The target is a DUF4065 domain-containing protein from Haloarculaceae, and the sequence here may be just one domain of it. Its binding site combines helices, strands and tyrosine-rich loops, and the binder is an 82-residue, three-helix minibinder.

Target: MVELSDLSEREKWILRLLYAPIEGGSSSIEGKTRIVKGLFLIDRMFQNKLGGFAGTGFEFQPYKYGPFDESIYHALDRLEEDNLIEKHVNGQYQGNEFRLTVDGERLAREAFEELDEEEQELLIWIKGKHINQPVAQLLSFVYNRYPDMAENSEYTA

Starting binder: QRRRLTAAERRARKEYRPAEHEIEILFDLLADLRPQGGLSDSAFEKYAKLYDYYESNTGLSLKQLPALVAVLFDFLRSVLSQ

Computed backbone of the complex, before any changes:
Amino acid sequence: MVELSDLSEREKWILRLLYAPIEGGSSSIEGKTRIVKGLFLIDRMFQNKLGGFAGTGFEFQPYKYGPFDESIYHALDRLEEDNLIEKHVNGQYQGNEFRLTVDGERLAREAFEELDEEEQELLIWIKGKHINQPVAQLLSFVYNRYPDMAENSEYTA
Amino acid sequence: QRRRLTAAERRARKEYRPAEHEIEILFDLLADLRPQGGLSDSAFEKYAKLYDYYESNTGLSLKQLPALVAVLFDFLRSVLSQ
Repeated sequence: MVELSDLSEREKWILRLLYAPIEGGSSSIEGKTRIVKGLFLIDRMFQNKLGGFAGTGFEFQPYKYGPFDESIYHALDRLEEDNLIEKHVNGQYQGNEFRLTVDGERLAREAFEELDEEEQELLIWIKGKHINQPVAQLLSFVYNRYPDMAENSEYTA
Repeated sequence: QRRRLTAAERRARKEYRPAEHEIEILFDLLADLRPQGGLSDSAFEKYAKLYDYYESNTGLSLKQLPALVAVLFDFLRSVLSQ
């Protein structure tokens, strides 16, 4: 019996990201990499475009292949343990799809509705524009757009 | 390619032990590329075996990690230089 007030900001942002609608697509996200880079883009683009953004709660650090925060994986584990998300193996394409459960969708909707209209629109745009594309393009975009988040200089464009 | 790697850089790549999220990046890239025929048959067979190890939650074989790092590094360098 998990209520919205039991969730951390980190957990809420993962749920909001999964919930956000995209044109012609599912609310699920394929692969942990899209989740990681998506949360990073939320932190950077919300801060850049909107005043008063308190952050996602994640602390992104530079790594060899771009920004990462290990706490994302811990939050995903907690959400799965609480039966708010589930991981499905895509049999034909051997990917991992992260989906909201019934309970997860209820809480994700509540967390998404905490956002004002500008925040909702920006999140939907980030998901549709940057996350809903091949991982290679997403990685290249983040790596080249945010070079301060790349630990290994041999990858600097 | 941006530039040639030095001998020291090549040695560091062979000794590198990837973090979990780096392994996840590799498999997310492979999941995108397989349906589009973006891998040679021999590369796919190698990656499929490593993917099976990862999916079983037993982790990667310690003997296979340096080889995975070398392949991952070359592949990601190609992607990131686009």

All structures here are computed, and each mutation's effect is inferred from a prediction of the interface, with nothing measured. At the start, binder helix 1 makes most of the contacts, lying across target G31 to R34, Y65, Y73 and V135, while helix 3 reaches target A136 and Y155. Mutations are always in the binder, and each trial is compared with the current lead.

The first trial is I25V, at a helix 1 residue resting against target T33 and Y65. The calculation strongly favors it, so it becomes the current lead. Valine keeps both contacts, but the pose shifts and binder R17 arrives on target F68, E70 and Y73. Removing one methyl group may let the helix settle more comfortably.

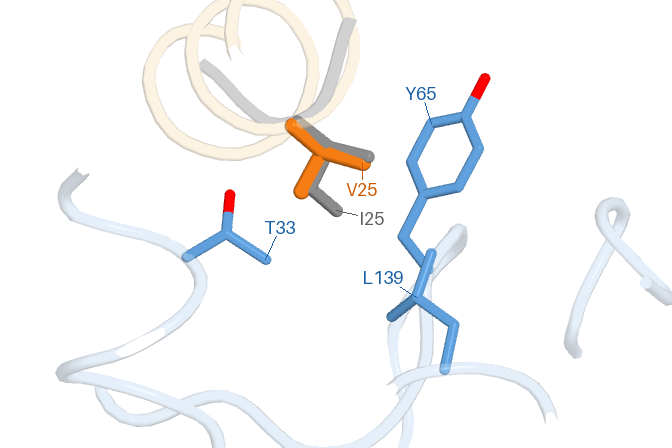
I25V near target T33, Y65 and L139, with the old side chain gray, the new one orange and target residues blue. In every panel, a dashed line is a polar contact in that particular model; the description keeps to bonds found in a majority of the models.

Next is D28I. The aspartate sits against target G31 and T33, hydrogen bonding to both the side chain and backbone of T33. This is heavily disfavored. Isoleucine touches only target V135, and its hydrocarbon side chain cannot replace those bonds, which probably explains the loss.

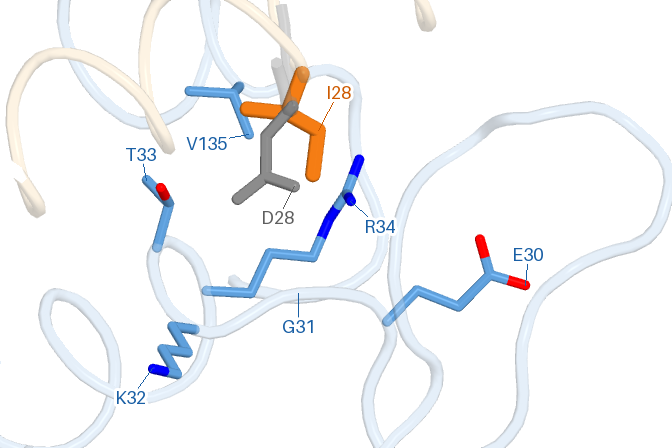
D28I beside target E30 to R34 and V135.

L26Y/Y47D/A48Q changes a leucine lying on target Y65 and two helix 2 residues touching target Y93. The calculation comes out strongly against it and yields no reliable pose. Trading an aromatic contact for a charge could be costly, but the three effects cannot be separated.

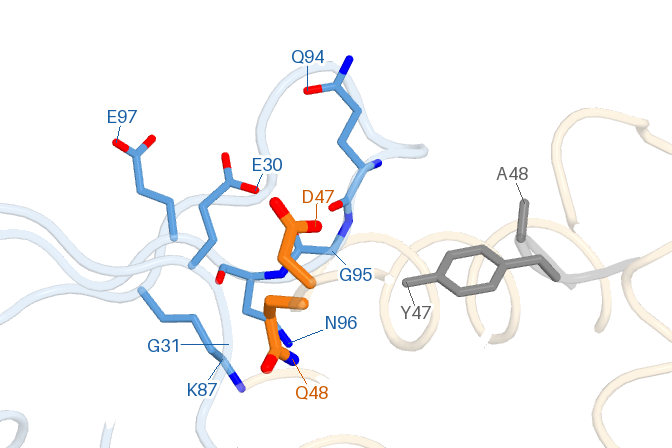
Y47D and A48Q overlaid on the lead's pose, near target K87 and Q94 to E97.

In E20D/E24W/D28L, binder E20 starts on target Y73, E24 forms a salt bridge with target K32, and D28 bonds to target T33. The set is strongly disfavored, with no dependable placement of the binder. Replacing two interacting carboxylates with hydrophobic groups is a plausible cause.

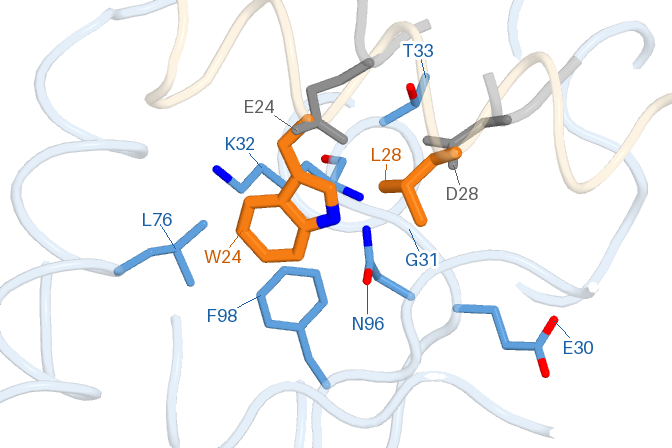
D28L and E24W overlaid on the lead's pose, near target E30 to T33.

Y47R alters only the helix 2 tyrosine that leans on target Y93. It too is sharply disfavored, and the prediction cannot settle on a complex. A flexible, charged chain seems a poor substitute for the ring, whether at the interface or within the binder's own fold.

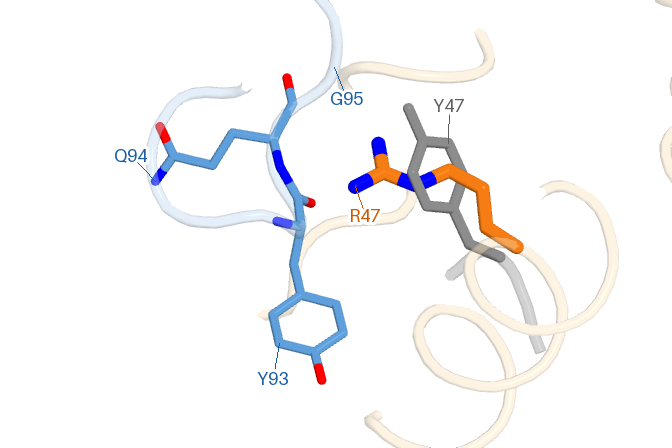
Y47R overlaid on the lead's pose, beside target Y93, Q94 and G95.

E20F/E22I/L29F covers three helix 1 positions: E20 on target Y73, E22 against target Y65 and salt-bridged to K64, and L29 among target V135, A136 and Y155. The calculation disfavors it by a wide margin. F29 reaches target Y65 and L139 but leaves Y155, F20 only grazes target Y73, and I22 loses the salt bridge. Binder R17 also drops its bonds to target H74 and D77, so the added bulk may unseat the helix.

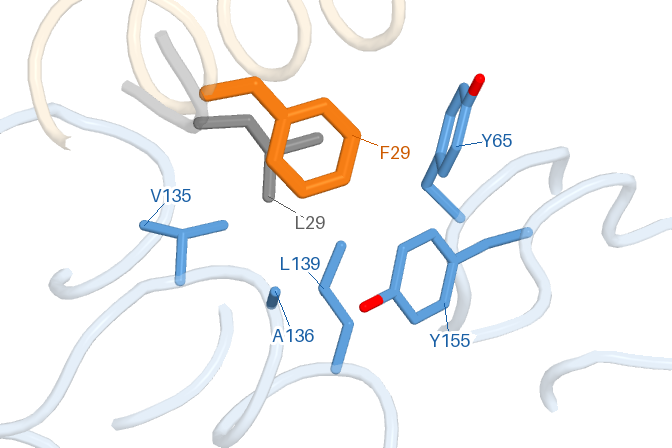
L29F among target Y65, V135, A136, L139 and Y155.

E22S/A48N/Y51F replaces that same glutamate, the alanine on target Y93, and a helix 2 tyrosine hydrogen bonded to target N96. This combination is favored, and all three mutations carry forward. S22 keeps target Y65, N48 meets target Q94, and F51 lies on target G95. Binder Y47 gains a bond to the target Q94 backbone, and the backbone at binder 24 and 25 bonds to target T33. Better seating may outweigh the lost polar contacts, though no single mutation can take credit.

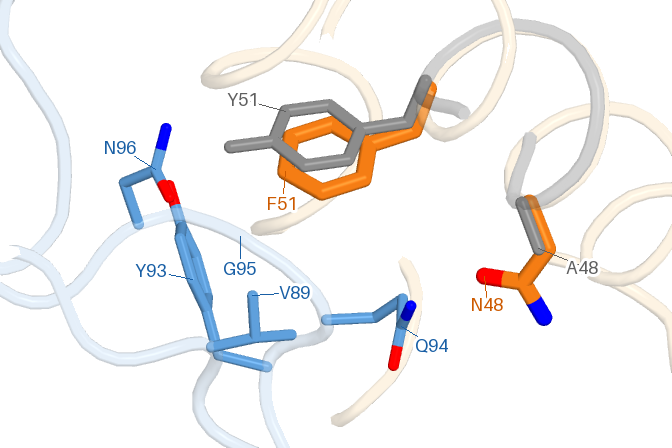
Y51F and A48N near target V89 and Y93 to N96.

D28E/L29I/F44W changes the aspartate on target T33, the leucine touching target V135, A136, L139 and Y155, and a helix 2 phenylalanine on target Q94. It is strongly disfavored. The pose moves, with E28 still bonded to target T33, W44 on target Y93 and Q94, and I29 retaining only V135. Thinner hydrophobic packing may contribute, as may binder E9 ending up near the like-charged target E81.

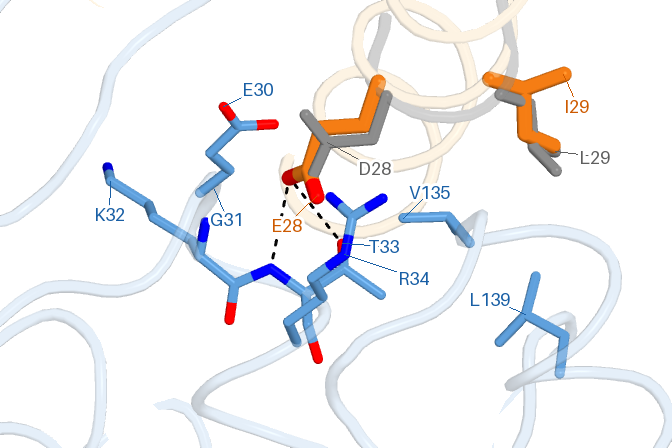
D28E and L29I near target E30 to R34, V135 and L139.

A19E/S22E/D28E puts glutamate at a position with no lasting target contact, at the serine on target Y65, and at the aspartate on target T33. The calculation is essentially indifferent, and the lead stays. E22 regains its salt bridge to target K64, while E28 adds one to target R34 and a bond to the K32 backbone. Binder R17 and E20 lose contacts, perhaps offsetting those gains.

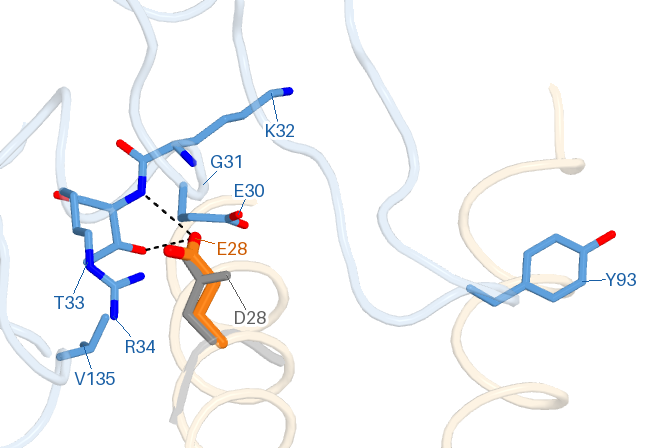
D28E beside target E30 to R34, Y93 and V135.

R17H replaces a helix 1 arginine that touches target F68, E70 and Y73, hydrogen bonds to H74 and pairs with D77. The result is about even, so arginine stays. Histidine makes no stable contact, but binder Y16 takes up target Y73, H74 and D77, apparently compensating.

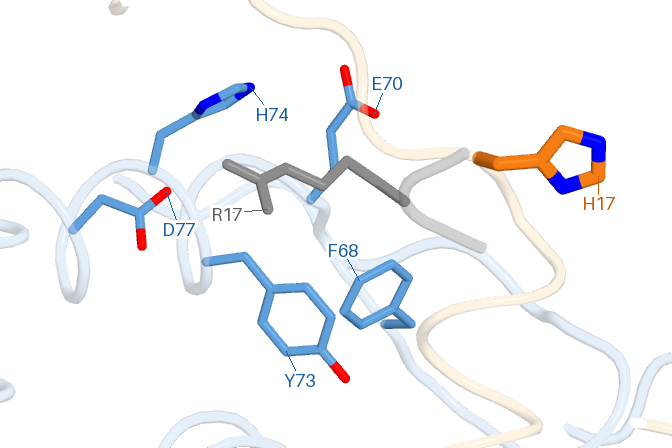
R17H near target F68, E70, Y73, H74 and D77.

Next comes E20R/H21E/V25A. E20 rests on target Y73, H21 sits among target V36, F68 and Y73 with hydrogen bonds to K37 and Y73, and V25 contacts target T33 and Y65. The calculation heavily disfavors the trio. R20 brings positive charge near target K32, E21 shifts toward target Y63 and Y65 without the histidine's bonds, and A25 loses T33. Repulsion and poorer filling could both matter.

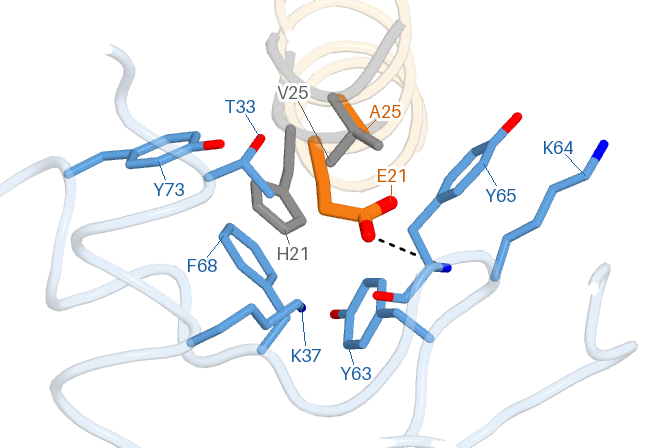
H21E and V25A among target T33, K37, Y63 to Y65, F68 and Y73.

A31W enlarges a helix 1 alanine that touches target Y93. It is disfavored. The tryptophan reaches target Q94 and G95, while binder Y47, N48 and F51 lose contacts with those same residues, suggesting that it displaces helix 2.

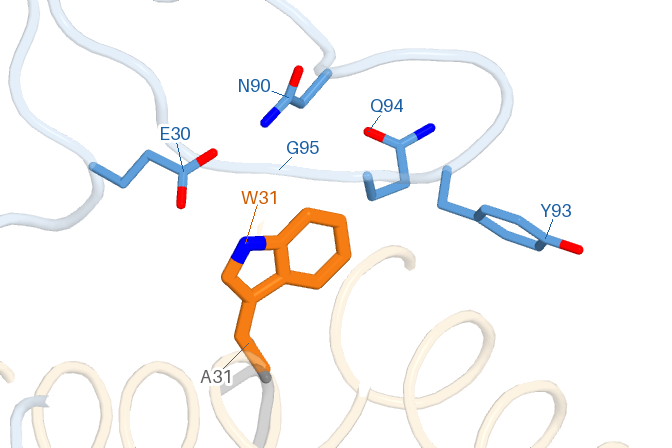
A31W near target E30, N90 and Y93 to G95.

L26V shortens the leucine on target Y65. The calculation shows no real preference, and leucine is kept. Valine still touches the ring, so a smaller aliphatic group appears sufficient.

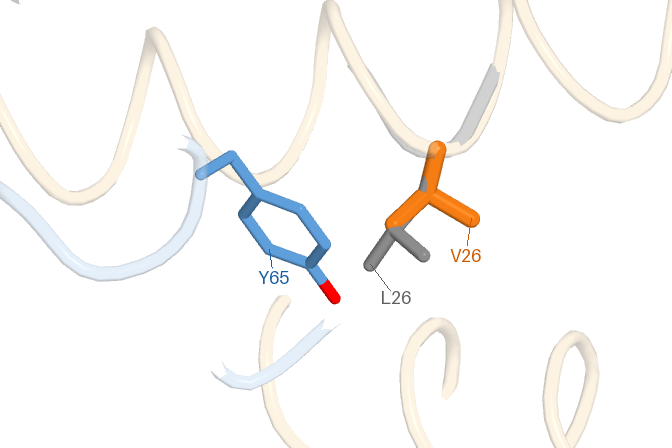
L26V beside target Y65.

A31F returns to the alanine on target Y93. The calculation disfavors this substitution too. Phenylalanine contacts target E30 and Y93 to G95, but binder D32 comes away from target P134. Both aromatic replacements add local contacts and cost others, which suggests limited room.

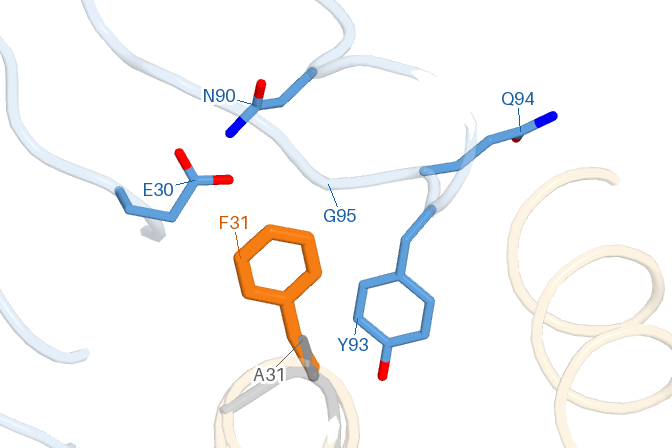
A31F near target E30, N90 and Y93 to G95.

F44W now tests the phenylalanine on target Q94 by itself. It is strongly disfavored. The tryptophan holds no consistent target contact, and binder E20 leaves target Y73. The larger ring may fit poorly, and it could account for much of the loss in D28E/L29I/F44W.

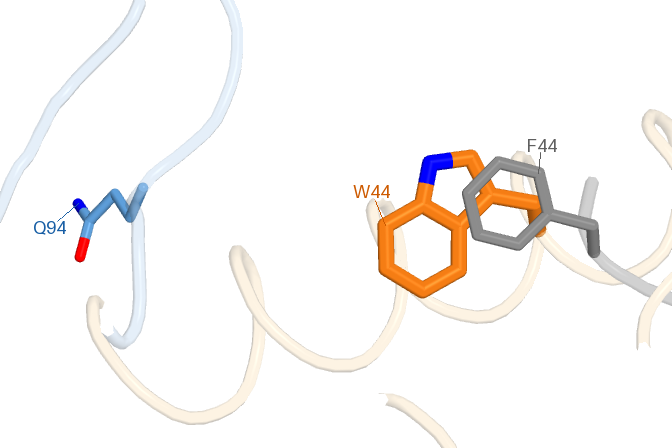
F44W beside target Q94.

P18I/D28E/L72A changes a helix 1 proline on target Y63, the aspartate on target T33, and a helix 3 leucine with no persistent target contact. The calculation favors it, making it the current lead. I18 spans target Y63 and F68, and E28 again reaches target R34 and the K32 backbone, while A72 stays off the interface. Binder R13 gains target H74 and K14 gains target Y63 and E70, although the backbone bonds from binder 24 and 25 to target T33 disappear. Removing proline may regularize the helix, and the longer carboxylate may help, but neither is tested alone.

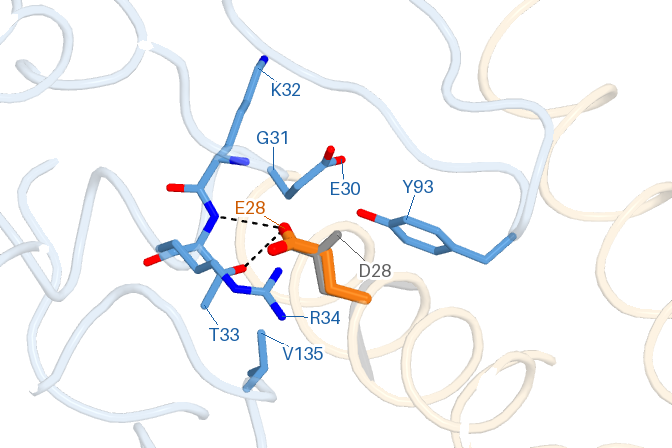
D28E with target E30 to R34, Y93 and V135.

R2F/S42A/A70K involves residues in the opening loop, helix 2 and helix 3, none in sustained contact with the target. It is roughly neutral and is not kept. The replacements also stay clear of the target, which probably explains the lack of effect.

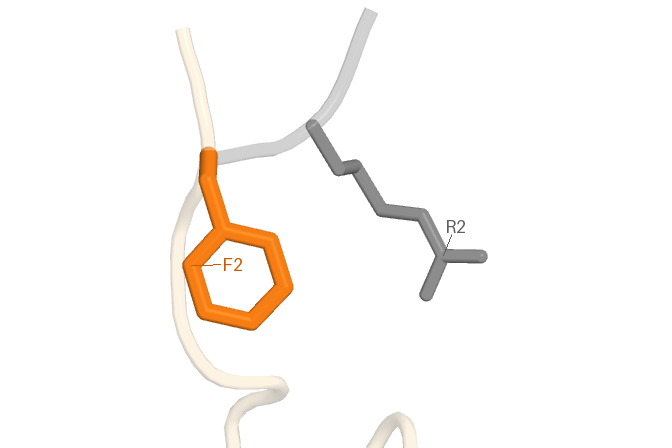
R2F, with the old binder overlaid on the new pose and no target residue near enough to draw.

In R13M/D32E/L80E, binder R13 touches target H74, D32 pairs with target R34 while contacting P134 and the V135 backbone, and L80 brushes target Y155. This is disfavored by the calculation. E32 preserves the aspartate's interactions and E80 bonds to target Y155, but M13 loses contact. Binder E28 also loses its bridge to target R34, possibly through competition with E32, and binder F44 leaves target Y93 and Q94.

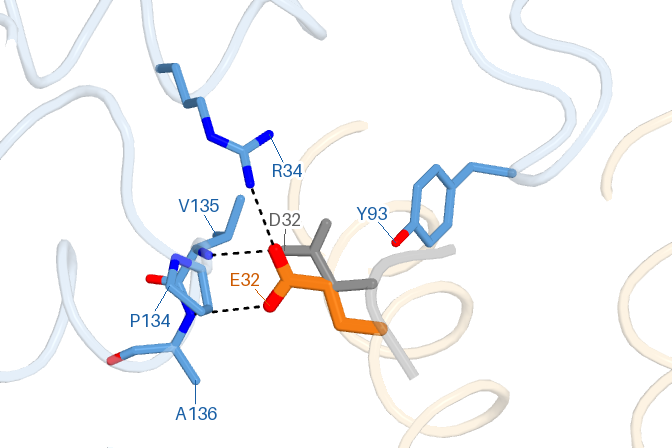
D32E near target R34, Y93 and P134 to A136.

The best design overall carries P18I/E22S/I25V/D28E/A48N/Y51F/L72A. It is strongly favored over the start, with a confidently predicted interface.

Final binder: QRRRLTAAERRARKEYRIAEHSIEVLFELLADLRPQGGLSDSAFEKYNKLFDYYESNTGLSLKQLPALVAVAFDFLRSVLSQ

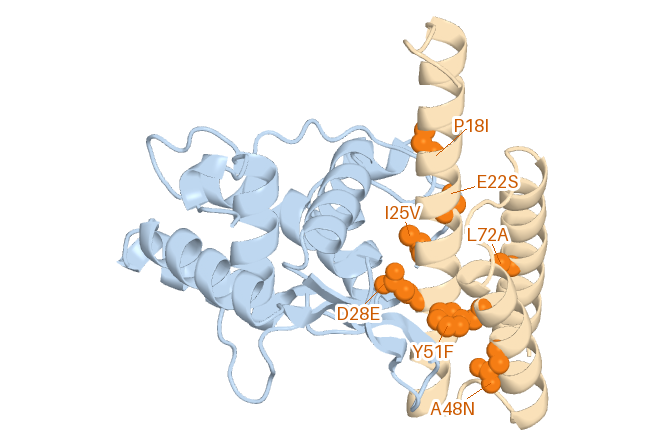
The final complex, with the target pale blue, the binder pale orange and side chains that differ from the start as orange spheres.

For this target, the predictions favor a first helix that presents a carboxylate at binder 28 to target T33, with acids at 28 and 32 within reach of target R34. Hydrophobic contacts do best at modest size: valine at 25 and leucine or valine at 26 against target Y65, and alanine at 31 against target Y93. On evidence from combined mutations, they also favor I18 and H21 around target F68, E20 and E24 near target Y73 and K32, and L29 against target V135. Target H74 and D77 can be served by either binder R17 or Y16.

On helix 2, the predictions favor keeping F44 and Y47 against the target's Y93 to N96 stretch, with N48 and F51 alongside in the best design. The things to avoid are a hydrophobic residue at 28, large rings at 31, tryptophan at 44, a charge at 47 and, less certainly, positive charge near target K32. Extra contacts at one position tend to bring no predicted benefit when others are lost around it.